The target is a divalent ion tolerance protein from a fungus of uncertain classification (Fungi incertae sedis), and the sequence used here may be a single domain of it. The site in question is a patch of loops bordered by helices and strands.

Target sequence: MSKCVPDIRAIFVTCPNEEIAKKLSRGLLTEKLVACINVIPKVTSMYWWDGEIEESTEVLLMMKTAADKVENVIQHVNENHPYDVPEVISIKIDDGSKEYMNWVTDSVRKPQLQ

Starting antibody Fv: VH: DVQLQESGPSLVKPSQTLSLTCSVTGDLVSLQYWSWIRKFPGNRLEYMGYVDPNGKPGYNPSLKSRISITRDTSKNQYYLDLNSVTTEDTATYYCANDVRGYWGQGTLVTVSA VL: DIVLTQSPATLSVTPGNSVSLSCRASQSINTLLHWYQQKSHESPRLLIKAVSTRMSGIPSRFSGSGSGTDFTLSINSVETEDFGMYFCQQYLTKIKTFGGGTKLEIK

In silico complex, binder last:
């Protein structure tokens, strides 16, 4: 495992449909909060609700960004997502191709913040 | 800016169906949760139900046999139908996106013979 | 059902003084509680979301605290425009519930 890998996070967000997922994705990308978003359609979500296991079809967003953007991503999702309590969770990426990991960092860096 | 406006009758007779329309501007009905909330005389608020971004409704169990919430995305509107009303249904009815804090002005509906 | 009990029902205050309004939930709702203000002949206005986050344009004299079952809305140095009804709302469940309200009135 490389110790020189930039601190990159994967962020997962569930959305009720693809139209909302794409709108949220465009907002995040426009504000340079994330480098890349995969939109994964037709995810079956299963969870307890009102004493029963409920199933729903949702859309999953997987995003890549720098660690220092995670809080801003969470805030943006909380402000723009239709759910009262959106699912927005982060995991650390341990390793990856160096060029891609650097591209992620560069894609979310504002020019005046070097 | 998101704006919501209720429309419909102000007087409904007992046993009839109360039908209200909410017209939304500044956002798309297909992109949010949209709810109906009513305020009884005496200032009690009741959350009646919602329609989700996929058009699926959720209803307060106290109303489930009488309530229908639907939408028309081409008109950017959503609707409340409350069947078999009684004088106990006299209230000010609000359409709302209460997740974001947007409320209509409210419309008083009186149920009276 | 999650019941929200607000106290006091009525609170009389001289402008310039500070007040606290209570909301108690019948079971834990963590921090899933909003505060609304409603003045006469107006729609409810979302004041504070998620216990403590003021909505845009809400003066800093309003603050909220609490978690679990006990929640407080504080108004430091009440101004004349603050009089009206205050409601708490839980949003842990999809079918939300409101407290019975506290009327804030001039003493």
């Amino acid at each position: 495992m490389s110790k020189c890998v930039p601190d990159i996070r994967a962020i997962f967000v569930t959305c009720p449909n693809e139209e909302i997922a794409k709108k949220l994705s465009r907002g995040l990308l426009t504000e340079k909060l994330v480098a890349c978003i995969n939109v994964i359609p037709k995810v079956t979500s299963m969870y307890w609700w009102d004493g029963e296991i409920e199933e729903s079809t949702e859309v999953l967003l997987m995003m890549k960004t720098a660690a220092d953007k995670v809080e801003n991503v969470i805030q943006h999702v909380n402000e723009n997502h239709p759910y009262d309590v959106p699912e927005v969770i982060s995991i650390k990426i341990d390793d990856g191709s160096k060029e891609y990991m650097n591209w992620v960092t560069d894609s979310v860096r504002k020019p005046q913040l070097q | 800016d998101v704006q919501l406006q209720e429309s419909g009758p102000s007087l409904v007779k007992p046993s009839q169906t109360l039908s209200l329309t909410c017209s939304v501007t500044g956002d798309l009905v297909s992109l949010q949760y949209w709810s109906w909330i009513r305020k009884f005389p005496g200032n009690r608020l009741e959350y009646m139900g919602y329609v989700d971004p996929n058009g699926k409704p959720g209803y307060n169990p106290s109303l489930k046999s009488r309530i229908s919430i639907t939408r028309d995305t081409s008109k950017n509107q959503y609707y409340l139908d409350l069947n078999s009303v009684t004088t106990e249904d006299t209230a000010t009815y609000y359409c709302a996106n209460d997740v974001r804090g947007y409320w209509g002005q409210g419309t008083l509906v009186t149920v009276s013979a | 059902d999650i019941v929200l009990t607000q106290s006091p029902a009525t609170l009389s205050v001289t402008p310039g003084n500070s007040v606290s309004l209570s909301c108690r939930a019948s079971q834990s709702i963590n921090t899933l509680l909003h505060w609304y203000q409603q003045k006469s002949h107006e729609s409810p206005r979302l004041l504070i979301k998620a216990v403590s986050t003021r909505m845009s344009g809400i003066p800093s004299r309003f603050s909220g605290s609490g978690s679990g079952t006990d929640f407080t809305l504080s108004i430091n140095s009440v101004e004349t425009e603050d009089f009206g009804m205050y409601f708490c709302q839980q949003y842990l469940t999809k079918i939300k519930t409101f407290g019975g309200g506290t009327k804030l009135e001039i003493k």

Antibody residues carry the prefix H: for the heavy chain or L: for the light chain, and target residues carry none. Numbering runs sequentially along each chain. All structures and outcomes here are computed, and none has been confirmed by experiment.

In the starting model, the heavy chain covers Pro16, Asn17 and the helical residues Glu19, Ile20 and Lys23, along with Pro82 and Tyr83. The light chain reaches Val85 and Trp49, and both chains approach Asp84.

The first mutant changes H:Asn54 to Tyr in CDR-H2, where the asparagine hydrogen bonds to Asn17 and the backbone of Pro16. Applied to this binder, the mutation is predicted to be highly detrimental to binding, and the starting design is retained. The mutant cannot be placed reliably on the target, so its contacts are unknown. A bulky ring is plausibly a poor substitute for a small amide this close to the target's backbone.

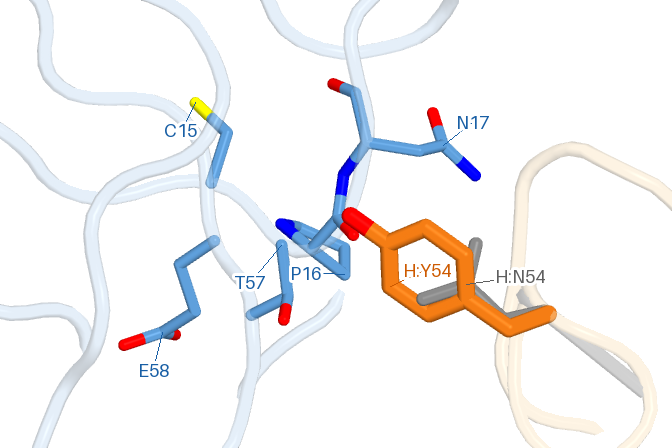
H:Asn54 to Tyr is overlaid on the earlier pose near Pro16, Asn17 and Thr57, with the old side chain gray, the new one orange and target residues blue. These views use one predicted model apiece and draw its polar contacts as dashes; a bond that most other predictions lack is treated as absent in the text.

The next mutant combines H:Tyr33 to Phe in CDR-H1 with L:Thr93 to Ser in CDR-L3. The tyrosine rests against Pro82 and Tyr83, while the threonine only grazes Trp49. Carrying both mutations, the antibody is predicted to be a stronger binder, and it becomes the best design so far. The new residues keep the same partners, although H:Leu31 loses its packing against Ile20. Dropping the hydroxyl may suit the largely nonpolar Pro82 and Tyr83 surface, but neither mutation can be credited alone.

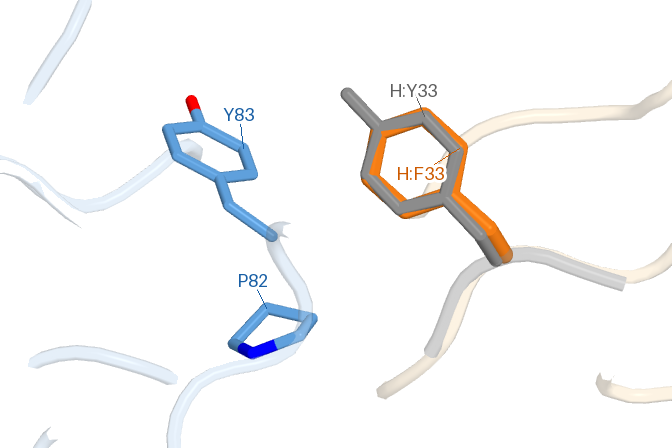
H:Tyr33 to Phe is shown beside Pro82 and Tyr83.

Here H:Ser30 to His and H:Phe33 to Trp are examined together in CDR-H1. The serine lightly touches Asn17, Glu19 and Ile20, and the phenylalanine lies against Pro82 and Tyr83. Predicted binding is diminished, and the pair is dropped. The histidine hydrogen bonds to Glu19 and H:Leu31 regains Ile20, but the tryptophan packs against Tyr83 alone. Losing Pro82 may outweigh those gains, though either mutation could be responsible.

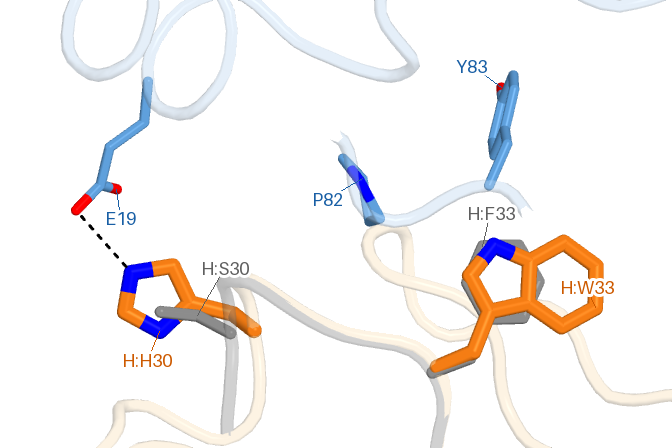
H:Ser30 to His and H:Phe33 to Trp are shown with Glu19, Pro82 and Tyr83.

H:Pro53 to Thr replaces a CDR-H2 residue that sits against Pro16 and Ile20. Compared with the best design so far, predicted binding is weaker, so proline stays. Threonine keeps those partners and adds Pro82, so the contacts do not explain the loss. Proline's rigid ring may help shape the loop that presents H:Asn54.

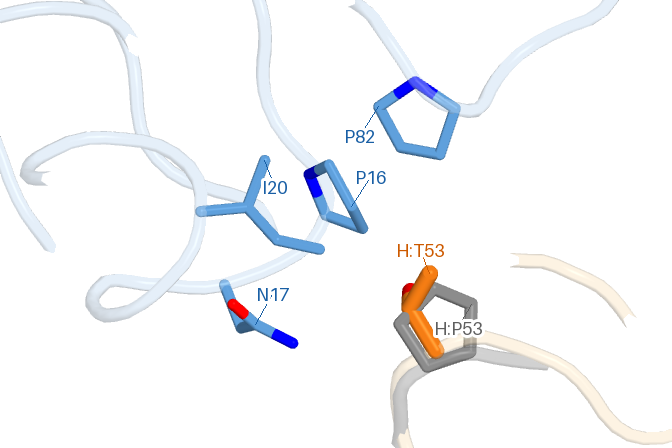
H:Pro53 to Thr is shown among Pro16, Asn17, Ile20 and Pro82.

L:Asn30 to Arg alters a CDR-L1 position with no consistent contact with the target. The mutation is expected to leave complex formation essentially unaffected and is not kept. A backbone hydrogen bond appears between H:Pro53 and Asn17, but the arginine finds no lasting partner, which is probably why its charge adds little.

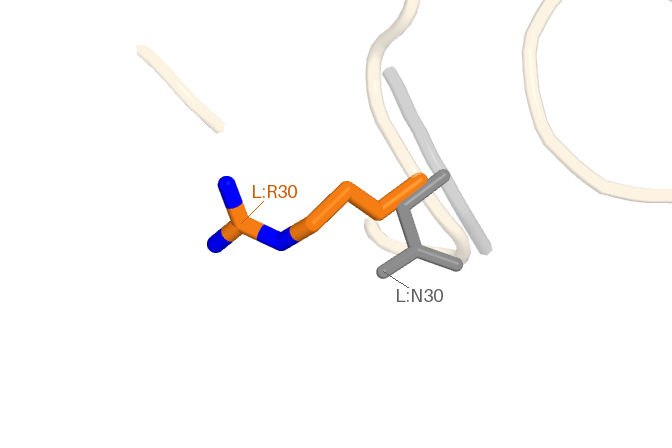
L:Asn30 to Arg is shown with no target residue near enough to draw.

Also in CDR-L1, L:Leu32 to Gln changes a residue that just brushes Val85. Applied to this binder, it is predicted to be neutral for binding, and leucine is retained. Glutamine touches Val85 just as lightly, while backbone hydrogen bonds appear from H:Pro53 to Asn17 and from L:Lys94 to Asp50. So marginal a contact seems indifferent to polarity.

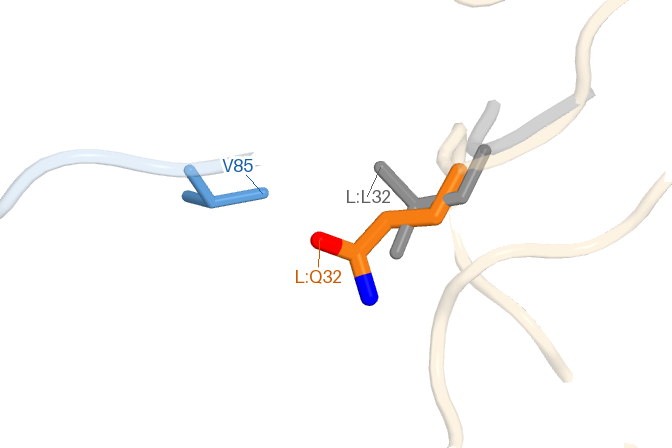
L:Leu32 to Gln is shown beside Val85.

H:Asn54 to Tyr now returns in the design containing H:Phe33 and L:Ser93, where the asparagine still bonds to Asn17 and the Pro16 backbone. Carrying it, the antibody is predicted to be a far weaker binder than the best design so far, and the mutant is discarded. Again no reliable arrangement of the complex emerges. The same result in both backgrounds suggests a local cause, such as lost hydrogen bonds or excess bulk.

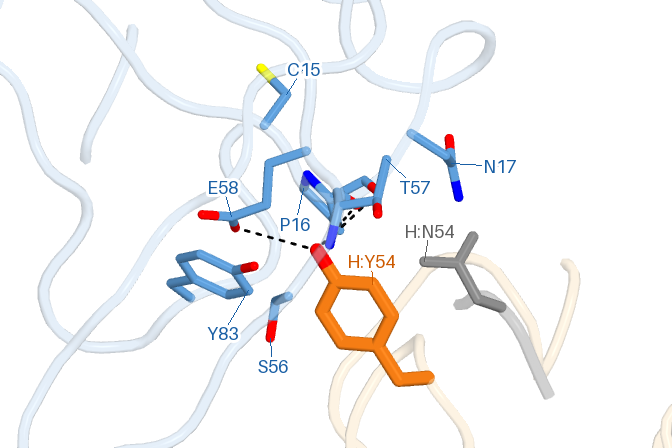
H:Asn54 to Tyr is shown with target residues including Pro16, Asn17, Thr57 and Tyr83.

Here L:Leu92 to Ile is examined, at a CDR-L3 position in slight contact with Trp49. Computed binding is about unchanged, and the mutation is left behind. Isoleucine makes the same slight contact, and the H:Pro53 backbone bond to Asn17 appears. Moving the branch point of a peripheral side chain probably changes little of what the target meets.

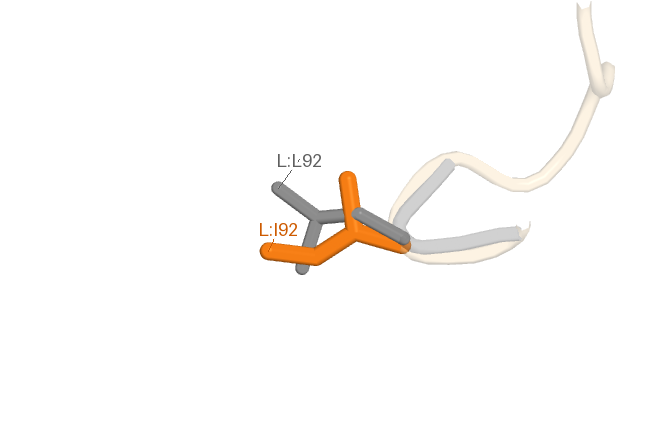
L:Leu92 to Ile is shown with no target residue close enough to be drawn.

L:Leu32 to Phe puts an aromatic ring where leucine skims Val85. Against the best design so far, predicted binding is equivalent, so leucine stays. The ring does pack more fully against Val85, a reminder that added contact need not bring a predicted gain.

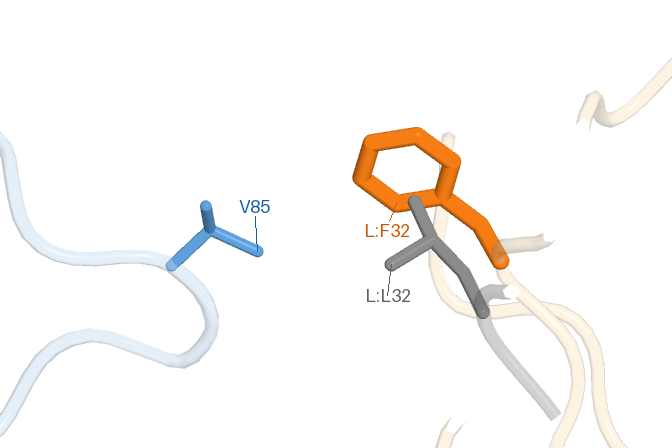
L:Leu32 to Phe is shown next to Val85.

H:Ser30 to Asp introduces an acid where serine lightly meets Asn17, Glu19 and Ile20. The mutation is predicted to disfavor complex formation and is rejected. The new carboxylate lies close to that of Glu19, making repulsion between like charges the likely cause.

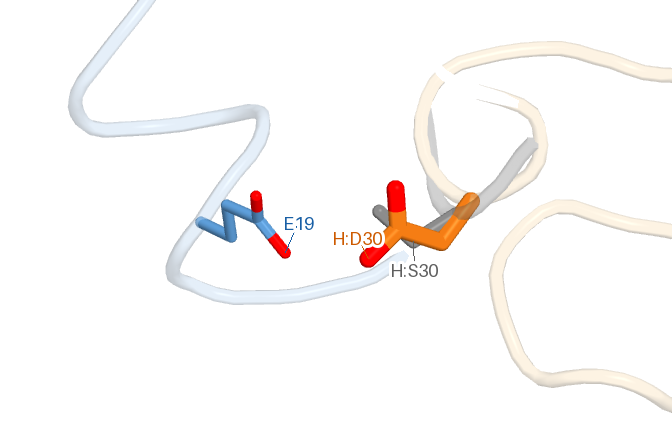
H:Ser30 to Asp is shown beside Glu19.

L:Tyr91 to Arg replaces a CDR-L3 ring that lies against Asp84 and Val85. Applied to this binder, it is predicted to be beneficial for binding and is carried forward. The arginine packs against Asp84 and forms a salt bridge with it, while L:Lys96 loses its own bridge to that residue. H:Ser30 gains a hydrogen bond to Glu19, and backbone bonds link H:Pro53 to Asn17 and L:Leu92 to Trp49. A long, positive side chain probably complements Asp84 better than a neutral ring, though the adjustments elsewhere may contribute.

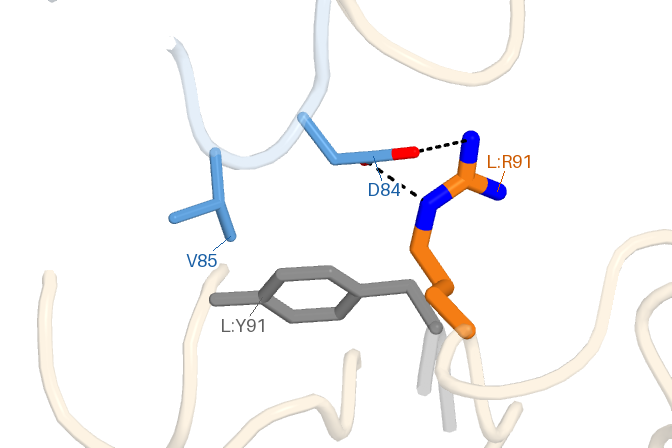
L:Tyr91 to Arg is shown with Asp84 and Val85.

The next mutant pairs H:Leu31 to Val with L:Ser93 to Val. The CDR-H1 leucine spans Glu19, Ile20 and Lys23, and the serine grazes Trp49 and Asp50. Carrying both, the antibody is expected to be a far weaker binder, and neither is kept. H:Val31 no longer reaches Lys23, although H:Asp27 gains a salt bridge to it. L:Val93 keeps the light contacts, but the backbone bonds from L:Leu92 to Trp49 and from L:Lys94 to Asp50 disappear. Shorter reach along the helix, a CDR-L3 disturbed by branching, or both could account for the drop.

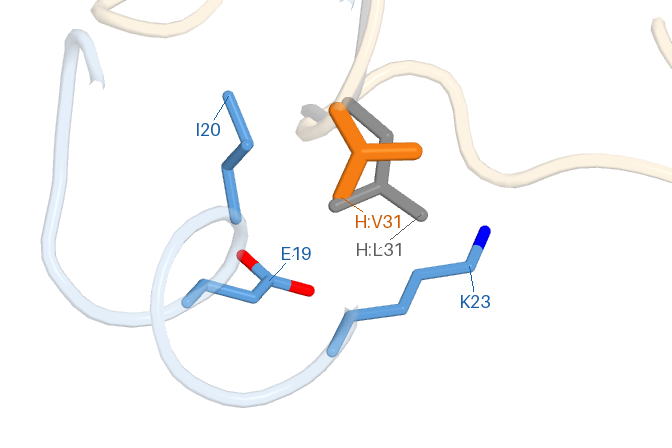
H:Leu31 to Val is shown against Glu19, Ile20 and Lys23.

Here L:Leu32 to Phe is examined again, now alongside L:Arg91, with the leucine still only brushing Val85. Predicted binding is essentially unaffected, and the mutation is set aside. Phenylalanine packs against Val85 as before, while L:Arg91 loses its packing against Asp84 but keeps the salt bridge. Extra bulk here appears tolerated without being useful.

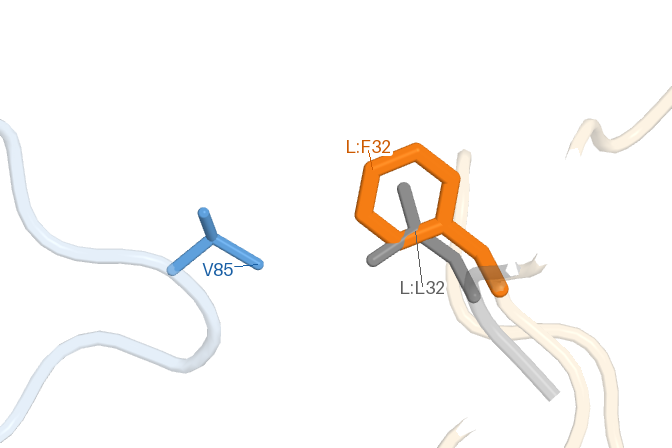
L:Leu32 to Phe is shown with Val85.

H:Phe33 to Tyr and L:Ser93 to Glu come together next. The phenylalanine rests on Pro82 and Tyr83, and the serine sits at the edge of Trp49 and Asp50. Compared with the best design so far, predicted binding is weaker, and both are dropped. Tyrosine keeps the same packing, whereas glutamate brings negative charge near Asp50, and the L:Leu92 backbone bond to Trp49 is lost. Repulsion is a plausible cause, but the restored hydroxyl may share the blame.

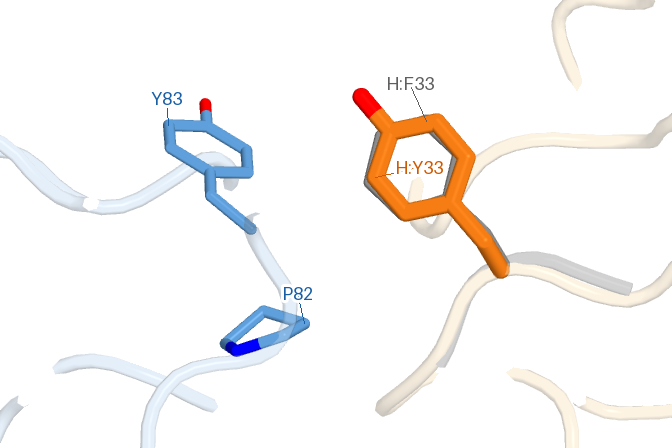
H:Phe33 to Tyr is shown beside Pro82 and Tyr83.

H:Val99 to Leu lengthens a CDR-H3 side chain that leans on Asp84. The mutation is predicted to favor complex formation, giving a new best design so far. Leucine still packs against Asp84, and the gains appear elsewhere: L:Lys96 recovers its salt bridge to Asp84, L:Leu32 settles against Val85, and H:Ser30 adds a backbone hydrogen bond to Asn17. The longer side chain may help both chains seat more closely on the target.

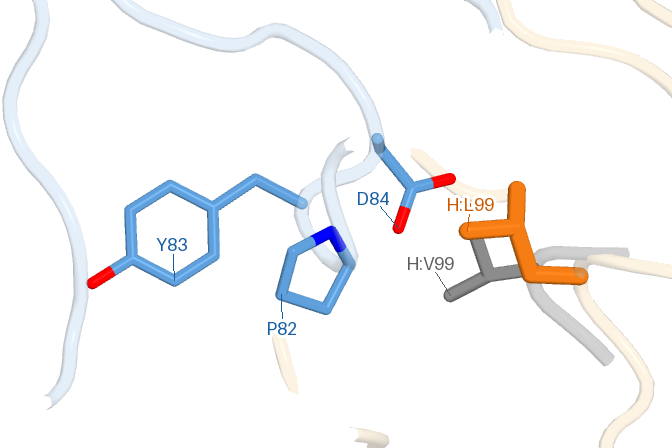
H:Val99 to Leu is shown with Pro82, Tyr83 and Asp84.

H:Asn54 to His exchanges the amide that bonds to Asn17 and the Pro16 backbone for a small polar ring. Applied to this binder, it is predicted to be detrimental to binding, so asparagine stays. Histidine packs against Pro16 and hydrogen bonds to the backbones of Pro16 and Thr57, but gives up Asn17. Together with the tyrosine mutants, this suggests that asparagine's compact shape and its bond to Asn17 are hard to replace.

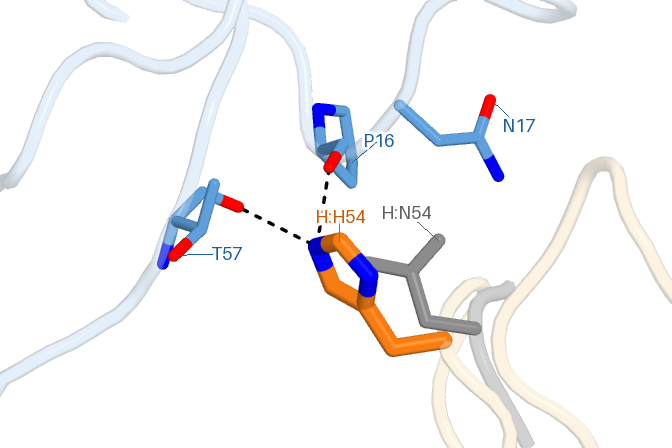
H:Asn54 to His is shown with Pro16, Asn17 and Thr57.

Another mutant combines H:Ser30 to Thr with L:Thr53 to Ser. The serine hydrogen bonds to Glu19 and makes a backbone bond to Asn17, while the CDR-L2 threonine has no persistent target contact. Carrying both, the antibody is predicted to bind much like the best design so far, and they are not adopted. H:Thr30 preserves the bonds, presumably because it retains a hydroxyl, and L:Ser53 also lacks a steady partner.

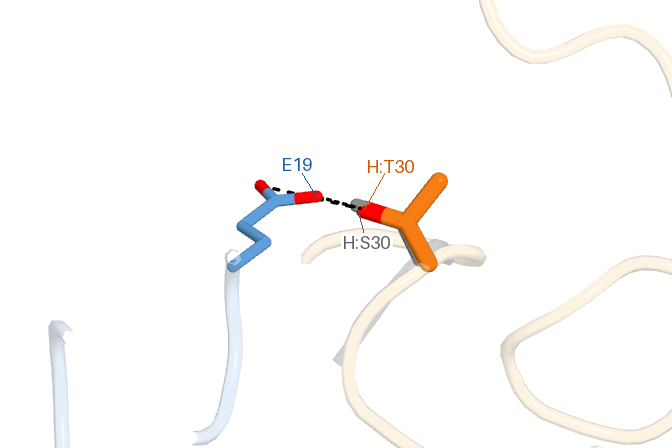
H:Ser30 to Thr is shown beside Glu19.

The best design overall carries H:Tyr33 to Phe, H:Val99 to Leu, L:Tyr91 to Arg and L:Thr93 to Ser. It is predicted to bind far better than the starting antibody, with moderate confidence in the modelled interface.

Final sequence: VH: DVQLQESGPSLVKPSQTLSLTCSVTGDLVSLQFWSWIRKFPGNRLEYMGYVDPNGKPGYNPSLKSRISITRDTSKNQYYLDLNSVTTEDTATYYCANDLRGYWGQGTLVTVSA VL: DIVLTQSPATLSVTPGNSVSLSCRASQSINTLLHWYQQKSHESPRLLIKAVSTRMSGIPSRFSGSGSGTDFTLSINSVETEDFGMYFCQQRLSKIKTFGGGTKLEIK

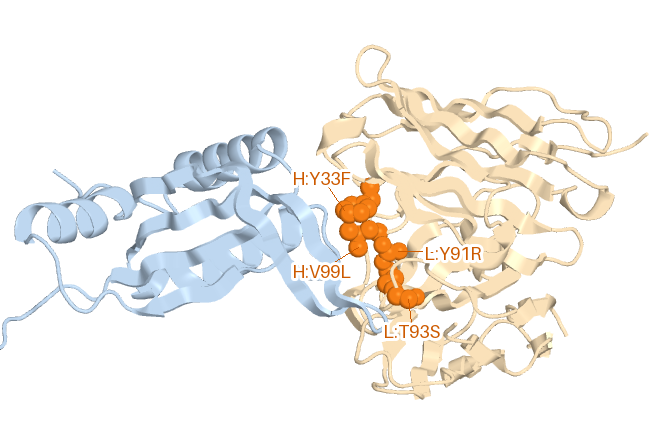
The final complex is shown with the target pale blue, the binder pale orange and side chains that differ from the start as orange spheres.

Against this target, the predictions favor surrounding Asp84 with positive charge from L:Arg91 and L:Lys96, backed by leucine packing at H:99. Around Pro16, Asn17 and the adjoining helix, they favor proline at H:53, asparagine at H:54 and a small hydroxyl side chain at H:30. Phenylalanine at H:33 against Pro82 and Tyr83, leucine at H:31 reaching Lys23, and serine at L:93 also belong to the preferred design, though they were varied only in pairs. L:Lys94, never mutated, packs against Trp49 and forms a salt bridge with Glu54.

The predictions argue against rings at H:54, threonine at H:53 and an acid facing Glu19. With less certainty, they also discourage an acid facing Asp50, tryptophan at H:33 or histidine at H:30, and valine at H:31 or L:93. The substitutions tried at the peripheral positions L:30, L:32, L:53 and L:92 make little difference to predicted binding.